Scientist: The target is the VRR-NUC domain-containing protein from Arthrobacter agilis.

Target sequence: MTRFPVLTAAEHRLKMCNAWSEQQLQDKVVQLAEELGWMTFHVYDSRRSNPGWPDLVLVHPVCRRLIIWELKSKNGRATPAQLTWLTALRNLGLNVGIKKPEDWASESIQRELAARADSTIEGTPSA

Starting nanobody, numbered sequentially: EVQLQASGGGLVQPGGSLRLSCAASGITISNYAMSWYRQAPGKQREVVATISGQGFTIYQDSVEGRFTISRDMAKNTVYLQMNSLKPEDTAVYFCNAARSYRGRLNYWGQGTQVTVSS

The predicted pose of the binder on its target:
Amino acid sequence: MTRFPVLTAAEHRLKMCNAWSEQQLQDKVVQLAEELGWMTFHVYDSRRSNPGWPDLVLVHPVCRRLIIWELKSKNGRATPAQLTWLTALRNLGLNVGIKKPEDWASESIQRELAARADSTIEGTPSA
Amino acid sequence: EVQLQASGGGLVQPGGSLRLSCAASGITISNYAMSWYRQAPGKQREVVATISGQGFTIYQDSVEGRFTISRDMAKNTVYLQMNSLKPEDTAVYFCNAARSYRGRLNYWGQGTQVTVSS
Repeated sequence: MTRFPVLTAAEHRLKMCNAWSEQQLQDKVVQLAEELGWMTFHVYDSRRSNPGWPDLVLVHPVCRRLIIWELKSKNGRATPAQLTWLTALRNLGLNVGIKKPEDWASESIQRELAARADSTIEGTPSA
Repeated sequence: EVQLQASGGGLVQPGGSLRLSCAASGITISNYAMSWYRQAPGKQREVVATISGQGFTIYQDSVEGRFTISRDMAKNTVYLQMNSLKPEDTAVYFCNAARSYRGRLNYWGQGTQVTVSS
């Protein structure tokens, strides 16, 4: 029986992050990305575009990397249109996906923003 | 007044190593994205390595695996360990401190010359 459960630091961080809105998560991601030299583009007005395009595009021109993410709050879901776009982009080999506050709490997002380019890309020709 | 003092440059043979230092005053480096830039004669200044305020790092492709950015919070100093140096690494190296949100100013240090020559 736990009368007063004590959260580990990691559990506390997850609880705090899971309270974030989608916008709060986006602000954290964009802040770090820009600190690391990523150009960031986020869609605020989709009235003149097809539905479902992911909200956040990150380009690192120096490292020659491209990331395309859909950000959601803890309970948010990608729409069917968003899933269609993400699937198509992933099938092209792009780094795409859905990111949630738990991905920030675990530092998965931060490590991806800091990760070096794929060595396969740097190795280009197999010969 | 914010000052970034870069040092540690010099002449080294290909394959050699150097460690650059950037001592900061007037700011706390954990509040800034700290970067090393370089500029070769006739070329534009380019970012080489960055360490975020949170400590995450990113590198230009040409130096990944050879250079390591780090910092010592007690000394308020940022380092660039440069290994396996090549002639194309020859440049003046500059330290930079920047915040990532709108409207902030960049702070720049004086350059330190690195020359890689046989």

Colleague: All structures and outcomes here are computed, and none is measured.

Scientist: The first trial gives the binder histidine in place of Phe56 and phenylalanine in place of Tyr59 in CDR2, plus isoleucine in place of Ser100 in CDR3. What happens?

Colleague: By the model, it is less likely to bind. Originally, Phe56 rests against the target's Leu32, Glu107, Gln110 and Ala114, Tyr59 grazes Cys63, and Ser100 hydrogen-bonds to the target's Gln31 backbone. The variant has no reliable pose. Histidine may be too polar for that partly greasy patch, but any of the swaps could be responsible.

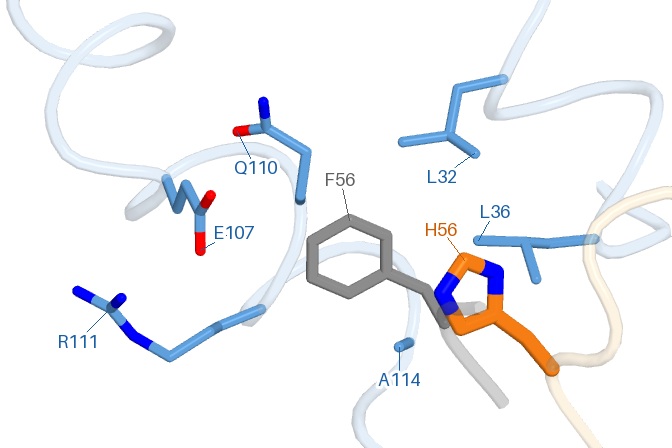
Histidine in place of Phe56 near the target's Leu32, Glu107, Gln110 and Ala114, with the old side chain gray, the new one orange and target residues blue. Each close-up shows one of several predicted models, with close polar atoms joined by dashes; the text follows the consensus of the predictions, so the two can differ.

Scientist: What about arginine in place of Gln54, in CDR2?

Colleague: Binding is predicted to be less likely. Gln54 only brushes the target's Trp104 and Gln110, and the variant cannot be placed with confidence. Such light contacts don't explain the loss, though a long, positive side chain may be unwelcome here.

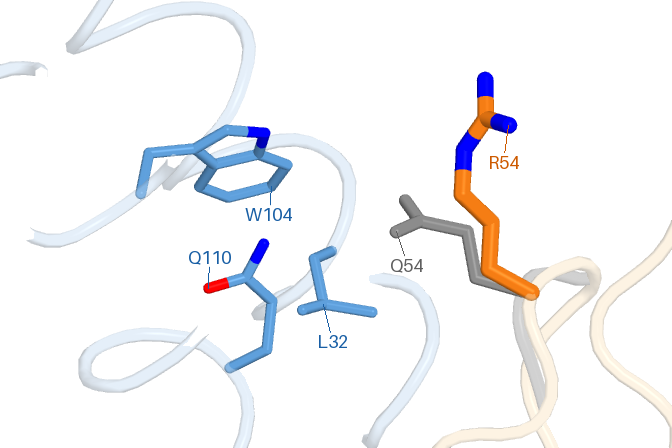
Arginine in place of Gln54, overlaid on the earlier pose, with the target's Leu32, Trp104 and Gln110.

Scientist: And histidine in place of Thr50 with isoleucine in place of Gln54, both in CDR2?

Colleague: That pair is also less likely to bind, by the model. Thr50 sits against the target's Leu36, where a bulky ring might not fit. With an uncertain pose and position 54 changing too, that remains a guess.

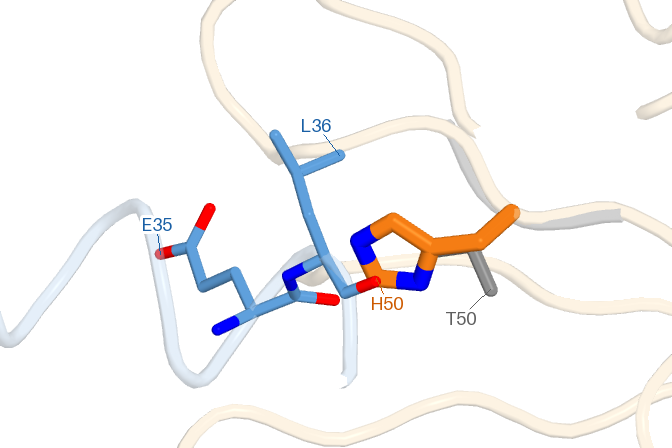
Histidine in place of Thr50, overlaid on the earlier pose, with the target's Glu35 and Leu36.

Scientist: Staying in CDR2, how about glutamate in place of Ser52 and alanine in place of Gly53?

Colleague: The model rates it less likely to bind. Ser52 lies against the target's Glu35 and Leu36, and the binder's Gly53 backbone hydrogen-bonds to that glutamate. No dependable pose emerges. Putting another negative charge beside Glu35 is a plausible cause, though it isn't tested alone.

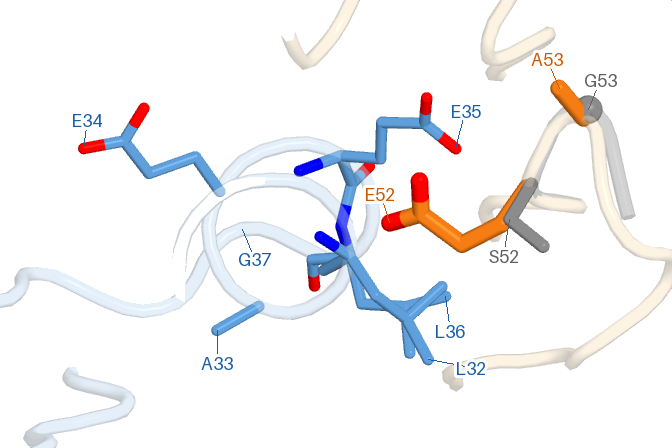
Glutamate in place of Ser52 and alanine in place of Gly53, overlaid on the earlier pose, around the target's Glu35 and Leu36.

Scientist: Next come valine in place of Thr50, tyrosine in place of Phe56 and lysine in place of Ile58, all in CDR2.

Colleague: This one is more likely to bind, by the model, and becomes the best design so far. Val50 keeps the contact with the target's Leu36, offering a methyl where threonine had a hydroxyl. Tyr56 covers much the same patch as phenylalanine, adding Leu36 and a hydrogen bond to Glu107.

Like isoleucine, Lys58 lies along the target's Leu36, His60 and Cys63, but it also reaches Trp38 and hydrogen-bonds to the backbone of Leu113 and Ala115. Lysine's carbon chain can pack while its tip bonds, which may offset the repulsion from the target's nearby Arg65. The credit belongs to the swaps as a set.

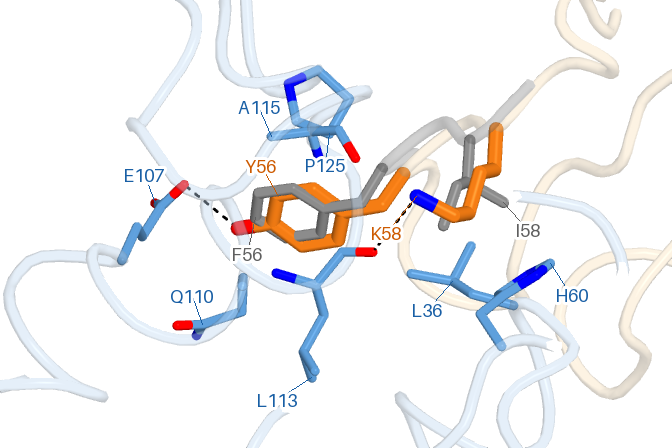
Lysine in place of Ile58 and tyrosine in place of Phe56, with the target's Leu36, His60, Glu107, Gln110, Leu113 and Ala115.

Scientist: From there, what do arginine in place of Tyr56 and glycine in place of Ser100 do?

Colleague: They make predicted binding far less likely, and leave no trustworthy pose. Ser100 by now only skims the target's Glu34, whereas Tyr56 covers Leu32 and Leu36. I suspect the exchange of that ring for a flexible, charged chain, although glycine could also loosen CDR3.

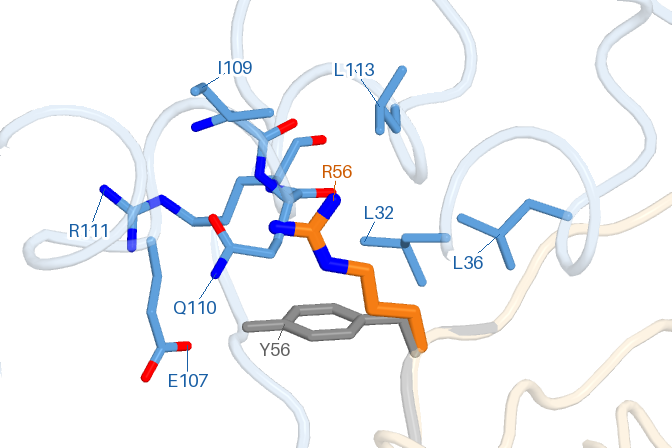
Arginine in place of Tyr56, overlaid on the earlier pose, with the target's Leu32, Leu36, Glu107 and Gln110.

Scientist: Suppose we take glycine in place of Ala33 in CDR1, threonine in place of Val50 and isoleucine in place of Lys58?

Colleague: By the model, that design is less likely to bind. Without alanine's methyl, Gly33 hardly reaches the target's Glu35, and the binder's Ser52 loses its contact there too. Thr50 still meets the target's Leu36. Ile58 packs but cannot make lysine's hydrogen bonds to the target backbone. Either set of losses could matter.

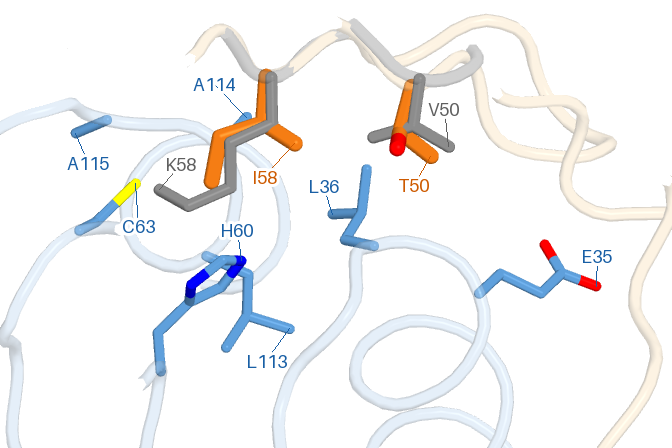
Isoleucine in place of Lys58 and threonine in place of Val50, with the target's Leu36, His60, Cys63, Leu113 and Ala115.

Scientist: What about serine in place of Gly53 on its own?

Colleague: The model finds it more likely to bind, so it is now the best design so far. Ser53 keeps the backbone hydrogen bond to the target's Glu35 and adds one through its hydroxyl. A small donor suits a carboxylate, and this apparently outweighs the binder's Tyr56 losing contact with the target's Ala114.

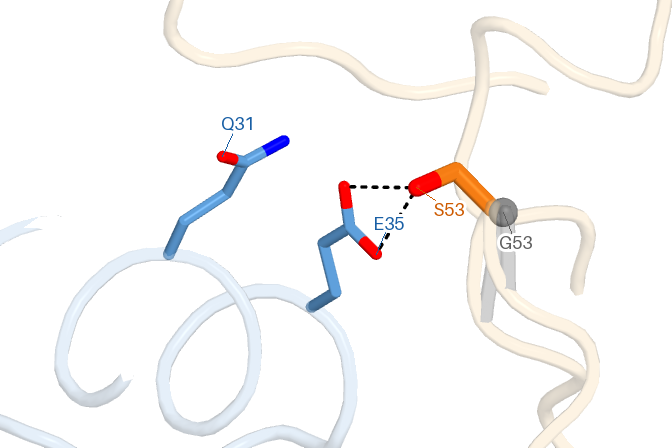
Serine in place of Gly53, with the target's Gln31 and Glu35.

Scientist: Then alanine in place of Val50, asparagine in place of Tyr56 and arginine in place of Lys58?

Colleague: Binding becomes far less likely in the prediction, and the pose is unresolved. All three original residues touch the target's Leu36. Alanine and asparagine offer it less nonpolar surface, and arginine's broad tip may not fit where lysine meets the target backbone. Their effects can't be separated.

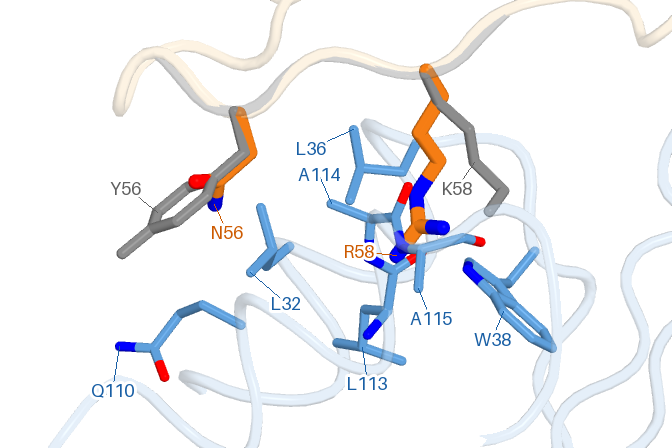
Arginine in place of Lys58 and asparagine in place of Tyr56, overlaid on the earlier pose, with the target's Leu32, Leu36, Leu113 and Ala115.

Scientist: How does threonine in place of Ser53 fare alongside arginine in place of Tyr56?

Colleague: It is far less likely to bind, by the model, with no convincing placement. Threonine retains a hydroxyl for the target's Glu35, though its methyl could crowd it. Arg56 has now appeared in both this large drop and an earlier one, suggesting that a possible pairing with the target's Glu107 cannot make up for lost packing.

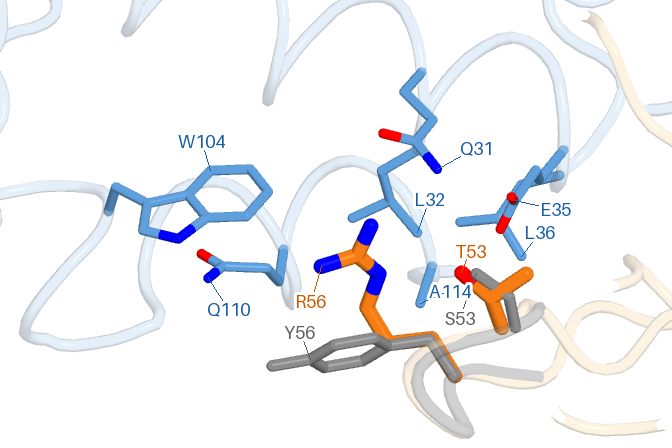
Arginine in place of Tyr56 and threonine in place of Ser53, overlaid on the earlier pose, with the target's Leu32, Glu35, Leu36 and Gln110.

Scientist: And asparagine in place of Ala33, proline in place of Val50 and alanine in place of Ser100?

Colleague: Far less likely to bind, the model says, and again the pose is uncertain. Ala33 and Val50 sit against the target's Glu35 and Leu36, respectively, while Ser100 contributes little contact. Asparagine may be too large, and proline may distort the binder's strand at the base of CDR2.

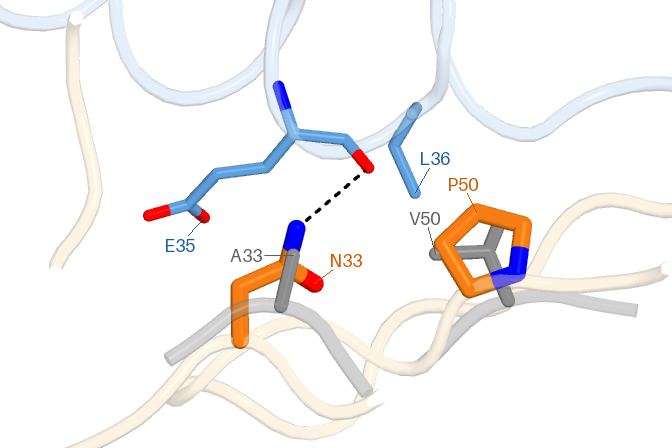
Proline in place of Val50 and asparagine in place of Ala33, with the target's Glu35 and Leu36.

Scientist: What comes of glutamate in place of Gln54 with phenylalanine in place of Ser100?

Colleague: The result is more likely to bind, by the model, and takes over as the best design so far. Gln54 only grazed the target's Glu35, but Glu54 forms a salt bridge with Lys28. That positive neighbor might also explain the earlier result with arginine. Phe100 turns a glancing contact into packing against the target's Glu34 and Glu35, whose carbon stems can support a ring. Both swaps may help.

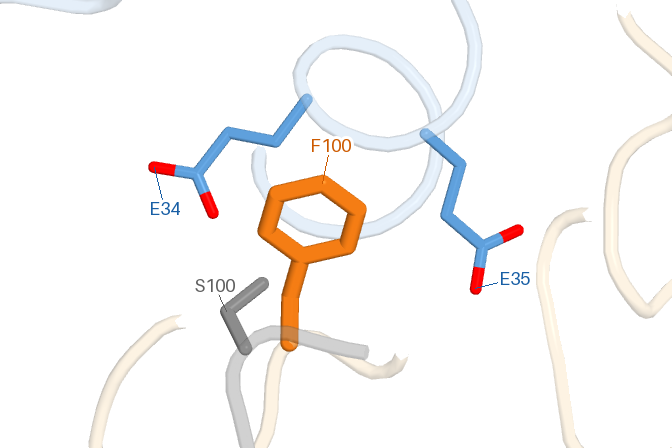
Phenylalanine in place of Ser100, with the target's Glu34 and Glu35.

Scientist: What about asparagine in place of Thr57, in CDR2?

Colleague: It is about as likely to bind, by the model, so Thr57 stays. Either residue only brushes the target's Leu36 and Ala114, leaving little to gain or lose.

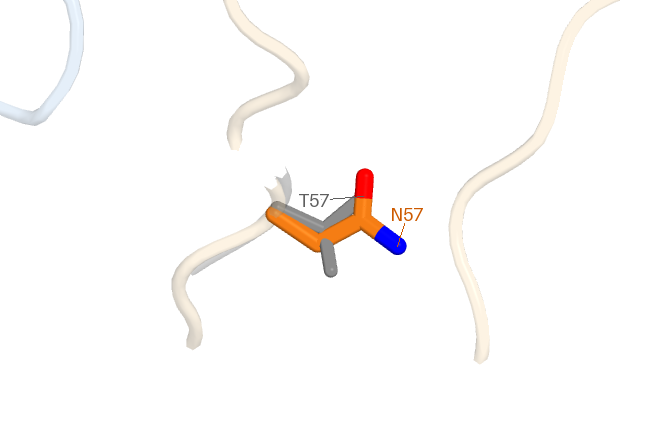
Asparagine in place of Thr57, with no target residue close enough to be drawn.

Scientist: Now valine in place of Tyr56, with lysine in place of Ala98 and lysine in place of Tyr101 in CDR3?

Colleague: The prediction makes this more likely to bind, and it becomes the best design so far. Val56 gives up the hydrogen bond to the target's Glu107 but still packs against Leu32 and Gln110, so a ring seems dispensable. Lys101 touches and hydrogen-bonds to the target's Gln31, where tyrosine had no lasting contact. Position 98 has none before or after.

Elsewhere, the binder's Arg104 gains a salt bridge with the target's Glu34, and framework Asp61 settles against the target's Arg116, while Lys58 loses touch with Cys63. Extra positive charge may suit this acidic stretch of helix, but no swap is isolated.

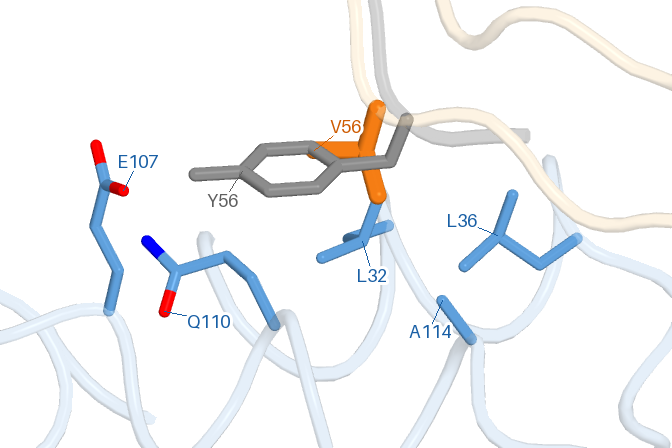
Valine in place of Tyr56, with the target's Leu32, Leu36, Glu107, Gln110 and Ala114.

Scientist: And proline in place of Glu54?

Colleague: That swap alone leaves it far less likely to bind, by the model. The salt bridge to the target's Lys28 disappears, and proline only skims Leu32 and Glu35. Losing the charge pair probably matters, and proline may also strain the loop.

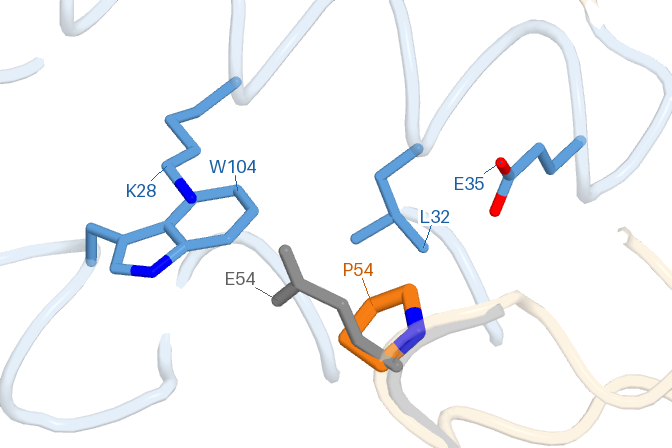
Proline in place of Glu54, with the target's Lys28, Leu32, Glu35 and Trp104.

Scientist: What does threonine in place of Ala33 do?

Colleague: It makes the design less likely to bind in the model. Thr33 keeps alanine's packing on the target's Glu35 and adds a hydrogen bond, but the binder's Val50 loses contact with the target's Leu36. The larger residue may shift the interface, costing more than the bond returns.

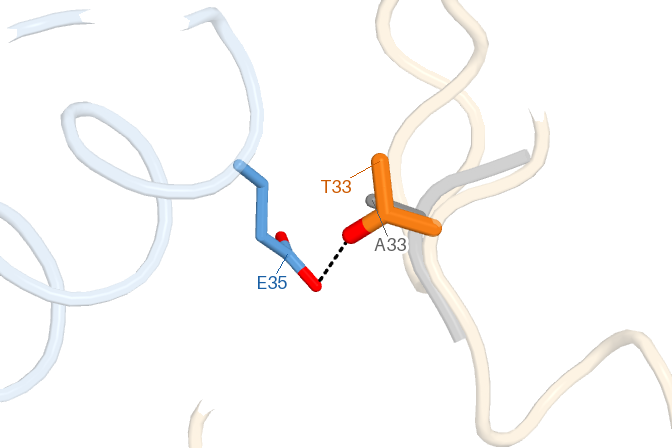
Threonine in place of Ala33, with the target's Glu35.

Scientist: Which design is best overall?

Colleague: The one carrying Val50, Ser53, Glu54, Val56, Lys58, Lys98, Phe100 and Lys101. By the model, it is far more likely to bind than the starting nanobody, and its interface is confidently predicted.

Final sequence: EVQLQASGGGLVQPGGSLRLSCAASGITISNYAMSWYRQAPGKQREVVAVISSEGVTKYQDSVEGRFTISRDMAKNTVYLQMNSLKPEDTAVYFCNAKRFKRGRLNYWGQGTQVTVSS

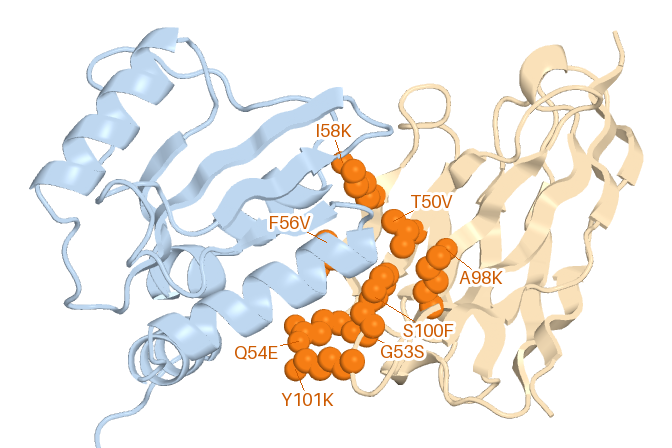
The whole final complex, with the target pale blue, the binder pale orange and side chains that differ from the start as orange spheres.

Scientist: So what does this target want from a binder?

Colleague: The predictions favor a close fit along the target helix from Lys28 to Leu36, mostly through CDR2. Around the target's Glu35, they favor small binder residues: alanine at 33, serine at 52 and a hydrogen-bonding serine at 53. Nonpolar side chains at binder positions 50 and 56 cover the target's Leu36 and Leu32, and glutamate at 54 pairs with its Lys28. Lysine at 58 reaches the target backbone from Leu113 to Ala115.

In CDR3, the favored design lays Phe100 over the target's Glu34 and Glu35, with Lys101 meeting Gln31 and Arg104 pairing with Glu34. Many of these preferences come from combined swaps, so their individual worth is uncertain.

The clearest things to avoid are arginine or proline at binder position 54 and threonine at 33. With less certainty, the predictions also disfavor arginine, asparagine or histidine at 56, histidine or proline at 50, and an acid at 52.